Mutations at the interface of a minibinder and a CGNR zinc finger protein

Target, a zinc finger CGNR domain-containing protein: MELAYYSDYAVRLVNTEEPARSKDALTSVEVIRELFGPATQMARRATDSDVTRFRAVRARLRAVFTAADEGDHTGAVDLLNSLLLEFPVSPQISGHDTLDEDGRPRWHMHLADHPSNATSGYAAIAAMGLAFHLTEFGADRLGLCQAAPCRNAYLDTSTNRSRRYCSDRCATRANVAAYRARKRQEADRPAPTGLSAENSQESVTPGER

Starting design, a 70-residue minibinder: MDPVLKILLAAARNNVRRWEPEHARAYAALGKHVLREAEAQGDPEGVRRAERIKRQLIRNDPSLRPRFAR

Folding the sequences together gives this model.
Amino acid sequence: MELAYYSDYAVRLVNTEEPARSKDALTSVEVIRELFGPATQMARRATDSDVTRFRAVRARLRAVFTAADEGDHTGAVDLLNSLLLEFPVSPQISGHDTLDEDGRPRWHMHLADHPSNATSGYAAIAAMGLAFHLTEFGADRLGLCQAAPCRNAYLDTSTNRSRRYCSDRCATRANVAAYRARKRQEADRPAPTGLSAENSQESVTPGER
Amino acid sequence: MDPVLKILLAAARNNVRRWEPEHARAYAALGKHVLREAEAQGDPEGVRRAERIKRQLIRNDPSLRPRFAR
């Protein structure tokens, strides 16, 4: 089923902005067309008036990820349901004029072939894709990058629920920052004398070092 | 008023006008999000409109009141 693939629509849209840097890449209808990727009919329907509508959907999708990241899973589900109610899917079977190697139509599902605008089509697919991901993997698998100041959305499909960052680059950046913070704390501690008595402290041999 | 906030307010108000009781939790979630967004933008007219929507949601279903508590 391609519904899990559609959850990337949500991630791609949310990640068109960097709020901490006041950057917004969603500046034109051309960006909207790129977000659709190989889908052509809905991309062709995009107009300049969709830019603000896409930004509104983006804000609502980010609110879903934010609620999930904060552990408010019921709130995330309720917010996602508000999108599903406003932007329902209209599934259609298509493929009559696209043939496979045996000369038969390549039948496939299109989820929103007759939306009133490009925004409605994109939002329906993105919300359904997130709904599929949430029901398959759990609400705790929707996250926001923990490599401050990055707050890009990501989806966690790892076996042990271990994903914390939107990318390897952000994971590296966060690990380097944590290493540097520990080194600053170590530089600020009094040097151990080898004979000093220490106040009790957890997890570390009382610090005679 | 920010045009995105206008769209969000319109969506939340439409839910009050086209009320279906089984969807009350989803309506409240959007209403709460819109109120928080208006507050974050420091838009007093936005806050007034979002607060009105909140009161209308609670009037339609009083069980929603705790969802707006912090």

The site is a helical surface of the target. From binder helix 1, V4, I7 and L8 lie along target T52, R53, R55, A56 and R60. From helix 2, A26 and A29 cover target D78, L79, N81 and S82, while L30 meets target R60 and H33 meets target A63. Binder R25 and R67 form salt bridges with target D78.

Every structure and outcome here is predicted, and none is measured. Each variant is built on and compared with the reference, the best design so far, which is initially the starting design.

1. The variant R25->I with A26->E scores below the reference. In helix 2, I25 still rests against target D78 but cannot form the salt bridge. E26 keeps the contacts with target N81 and S82 and reaches L85, yet brings a negative charge close to D78. Repulsion is a plausible cost, although the pair does not isolate it.

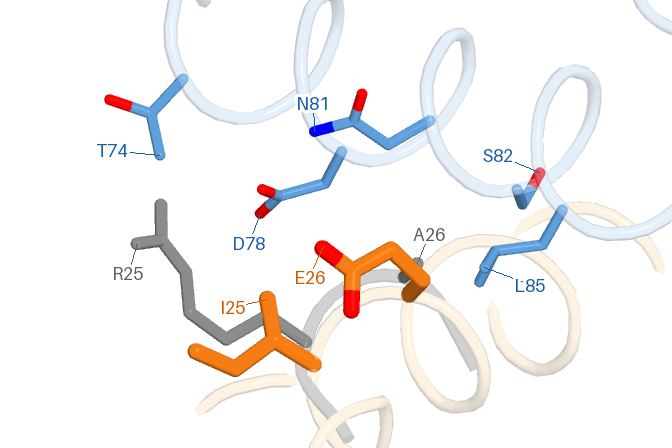
R25->I and A26->E near target D78, N81, S82 and L85, with old side chains gray, new ones orange and target residues blue. In every panel, a dashed line is a polar contact in that particular model; a bond that most other predictions lack is treated as absent in the text.

2. Combining I7->F with R25->K is predicted to destabilize the complex severely. In the reference, binder I7 fits against target T52, R53 and A56, and R25 pairs with target D78. The variant cannot be placed reliably, so its contacts are unknown. A phenyl ring may be too bulky at position 7, but neither mutation can be singled out.

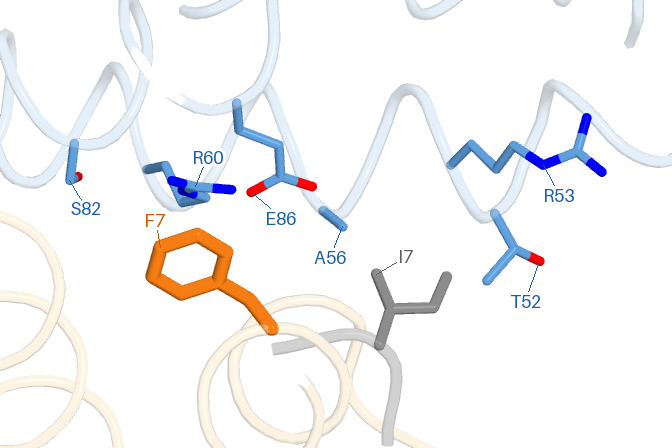
I7->F laid onto the reference pose, near target T52, R53 and A56.

3. With A26->Q alone, the design is expected to be a weaker binder. Glutamine lies against target N81 and S82 just as alanine does, so the contacts do not explain the loss.

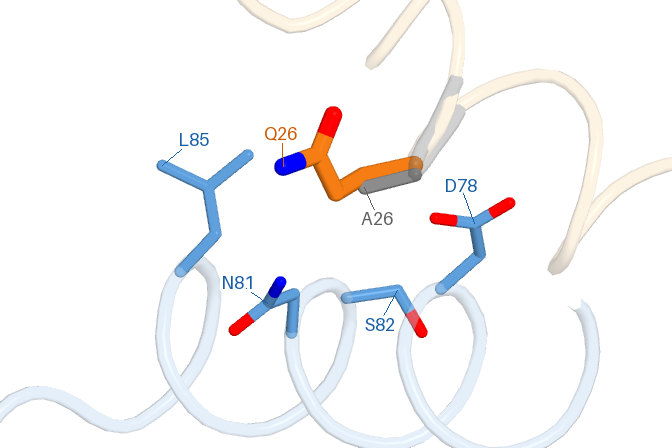
A26->Q with target D78, N81, S82 and L85.

4. The pair P3->H and R67->Y underperforms by a wide margin in silico. Binder P3, in helix 1, only grazes target T52, whereas R67, in helix 4, bridges to target D78. No dependable arrangement emerges for the variant. Tyrosine lacks the charge for that bridge, but replacing a rigid proline near the start of a helix could also matter.

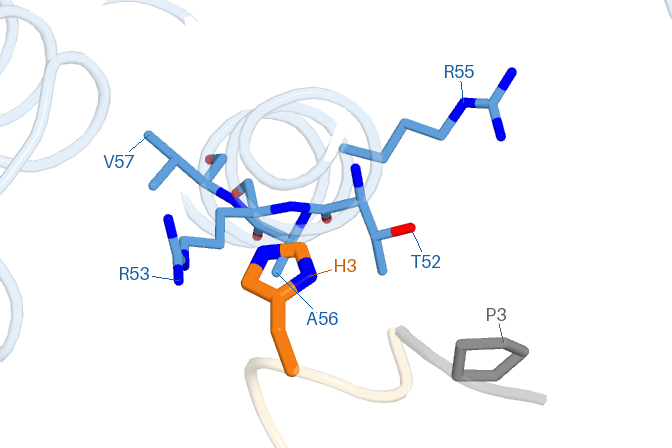
P3->H superimposed on the reference pose, near target T52, R53, R55 and A56.

5. L30->V gives a design predicted to bind far more weakly. Leucine, in helix 2, leans on target R60, while valine only brushes R60, L79 and S82. The shorter side chain probably cannot fill this space, and its branching next to the backbone is also less suited to a helix.

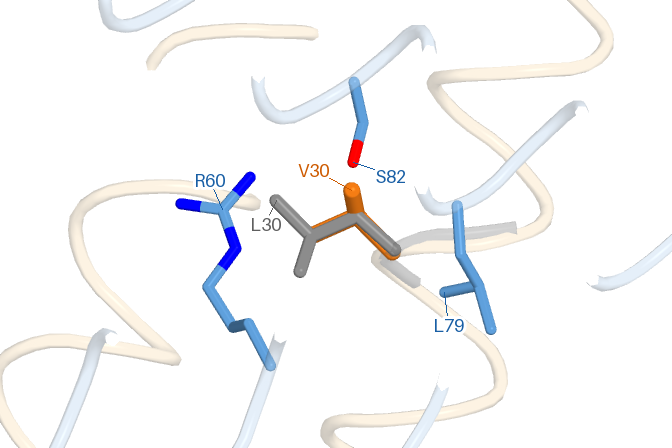
L30->V with target R60, L79 and S82.

6. R25->Y scores about level with the reference, which stays in place. The salt bridge and packing against target D78 give way to a marginal contact. That so little follows suggests that this particular bridge is dispensable, and points toward the accompanying mutations in variants 1 and 2.

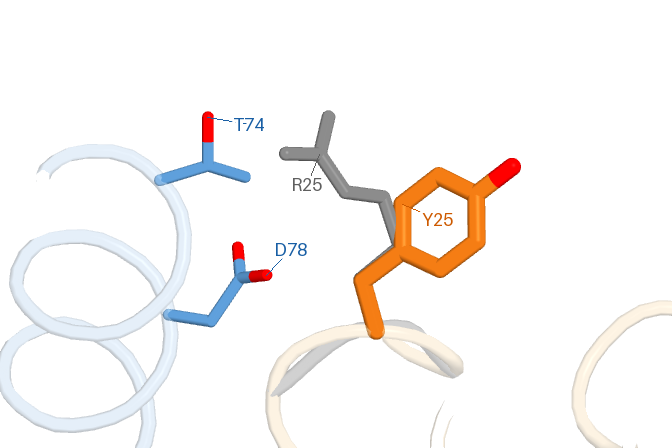
R25->Y with target T74 and D78.

7. L30->F is predicted to destabilize the complex. Phenylalanine retains the contact with target R60 and adds S82, but touching more of the target brings no benefit. Together with the valine result, this suggests that shape matters here more than hydrophobic bulk.

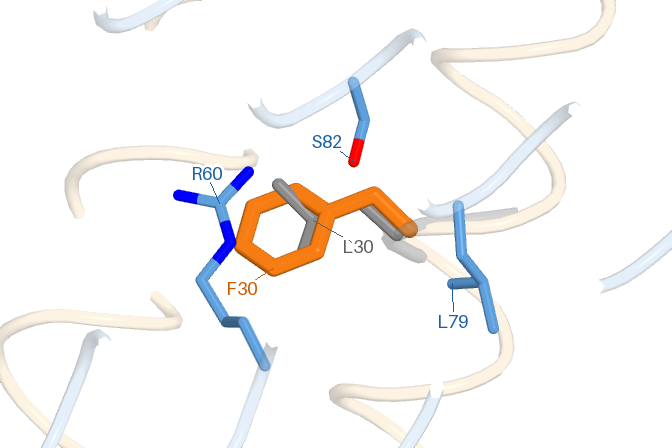
L30->F with target R60, L79 and S82.

8. A11->M together with A29->L scores far below the reference. Binder A11, in helix 1, scarcely reaches target R60 and E86, whereas A29 already sits against target D78 and L79. The variant's placement is too uncertain to yield contacts. Crowding at position 29 is a reasonable guess, though both side chains grow at once.

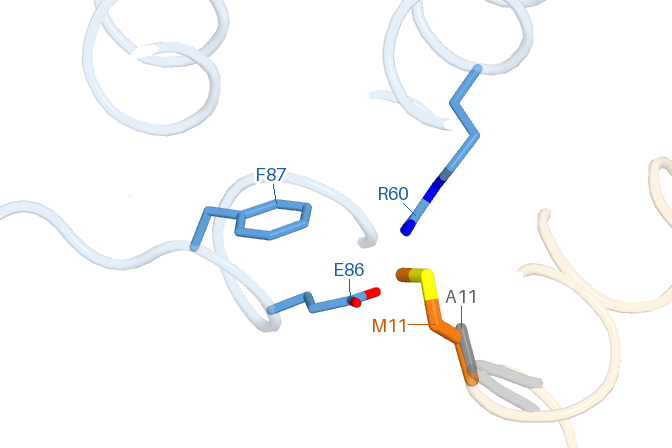
A11->M laid onto the reference pose, near target R60, E86 and F87.

9. With I7->L and R25->E, the design is expected to be a much weaker binder. L7 meets the same target residues as isoleucine, T52, R53 and A56, while E25 loses the salt bridge and hardly reaches target D78. An acid near D78 may be less tolerable than neutral tyrosine, or leucine's branching may fit less well; the effects cannot be separated.

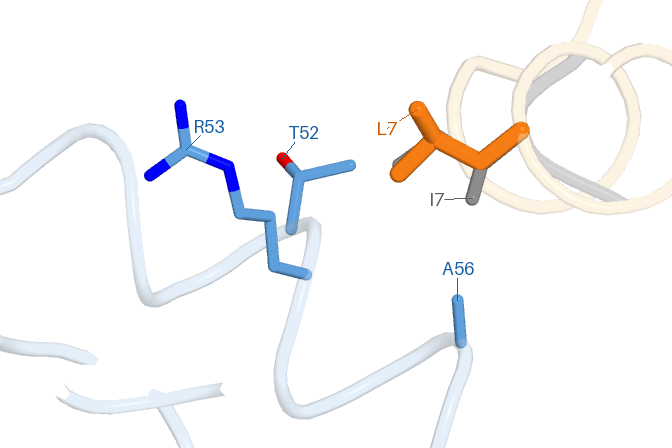
I7->L with target T52, R53 and A56.

10. A11->R combined with A26->Q outperforms the reference in silico. Where alanine makes only glancing contact, R11 lies against target E86 and forms a salt bridge with it. Q26 stays on target N81 and S82. Since A26->Q alone is unfavorable in variant 3, the gain most likely comes from arginine's reach and charge. Both mutations are carried into the new reference.

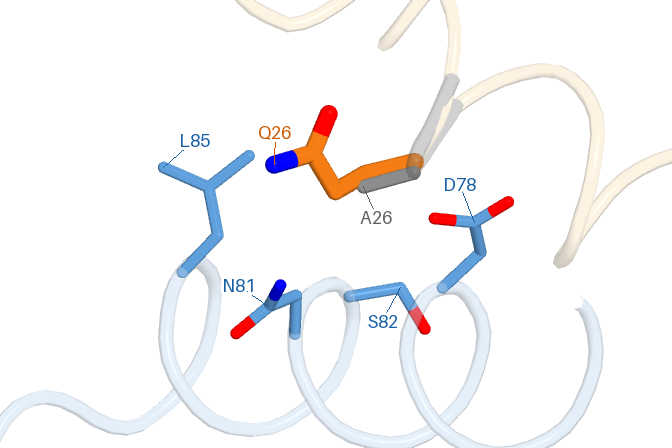
A26->Q, one mutation of this pair, with target D78, N81, S82 and L85.

11. E37->Y is predicted to stabilize the complex. The glutamate, in helix 2, has no persistent partner on the target, but tyrosine settles against target A59, and binder H33 now also meets target R60. The ring seems to extend the interface over a small nonpolar side chain. The reference now carries R11, Q26 and Y37.

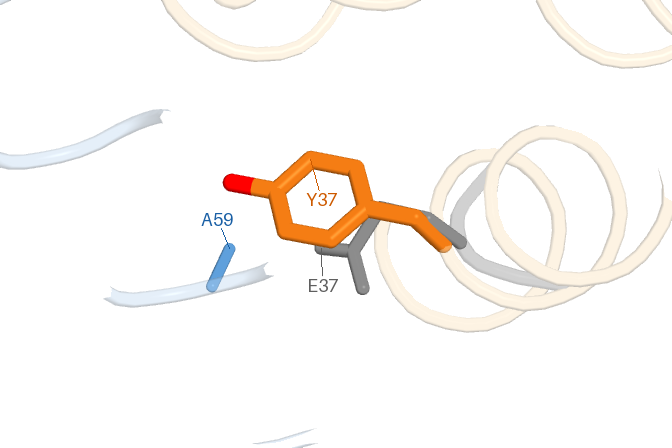
E37->Y with target A59.

12. R11->G underperforms this reference in silico. Glycine keeps no lasting contact with the target, so the packing and salt bridge at target E86 disappear. This supports the reading of variant 10, although glycine may also loosen helix 1.

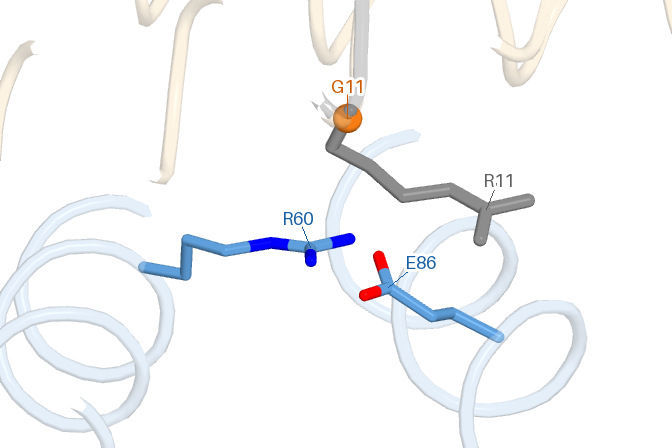
R11->G with target R60 and E86.

13. R25->K with L30->E leaves predicted binding essentially unchanged, and neither mutation is kept. K25 only skims target D78, while E30 replaces leucine's packing on target R60 with a salt bridge and also touches S82. Elsewhere, binder H33 gains target A59, binder I7 loses target R53, and binder R11 comes against the like-charged target R60. Gains and losses may cancel, with charge pairing standing in for leucine's fit.

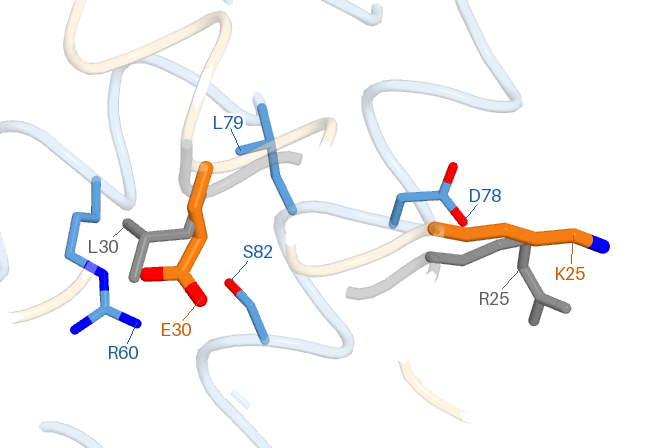
R25->K and L30->E with target R60, D78, L79 and S82.

14. The variant R11->Q with H33->F is predicted to bind more weakly. Q11 still lies against target E86 and hydrogen bonds to it and to R60, but the salt bridge is gone. F33 keeps histidine's contacts with target R60 and A63 and adds A59. Losing the charge at position 11 is an explanation consistent with variant 12, though phenylalanine may contribute.

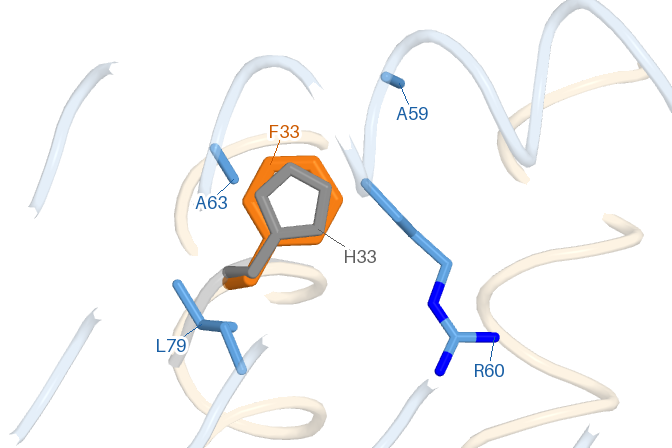
H33->F with target A59, R60, A63 and L79.

15. Q26->T performs on a par with the reference in silico and is not adopted. Threonine occupies the same place against target N81 and S82, while binder H33 loses touch with target R60. Glutamine apparently offers nothing here that the shorter polar side chain lacks.

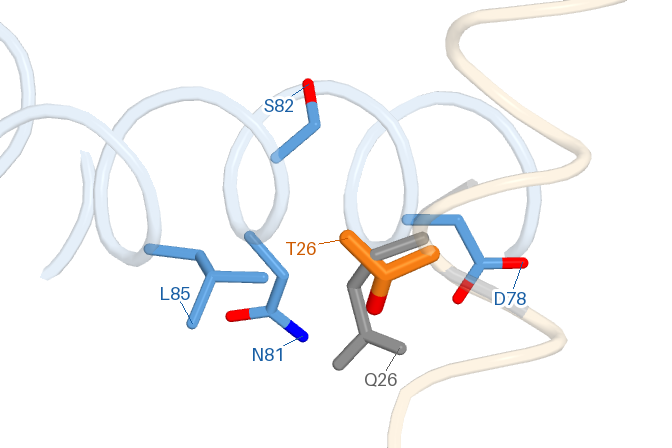
Q26->T with target D78, N81, S82 and L85.

The best design overall is variant 11, carrying A11->R, A26->Q and E37->Y. It scores far above the starting design, and its interface is modelled with confidence. It retains the original contacts and, besides those of the mutated residues, shows binder Y27 against target L85.

Final sequence: MDPVLKILLARARNNVRRWEPEHARQYAALGKHVLRYAEAQGDPEGVRRAERIKRQLIRNDPSLRPRFAR

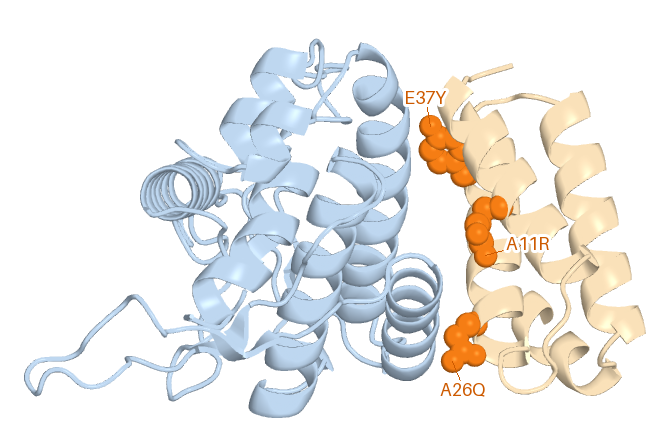
The whole final complex, with the target pale blue, the binder pale orange and the side chains that differ from the start as orange spheres.

For this target, the predictions favor close helical packing extended by a positive charge at binder position 11, opposite target E86, and a tyrosine at position 37, over target A59. Position 30, facing target R60, favors leucine over phenylalanine and especially valine, while glutamate appears tolerable alongside K25. Binder V4, I7, L8, A29, H33 and R67 also carry the modelled interface and are prudent to keep, although they are either untested or changed only in pairs. Position 25 can give up its salt bridge for tyrosine. At position 26, alanine scores above glutamine in the direct comparison, even though glutamine remains in the final design. On the less certain evidence of paired mutations, the predictions discourage acids at positions 25 and 26 near target D78, added bulk at positions 7 and 29, and removing the charge at position 67.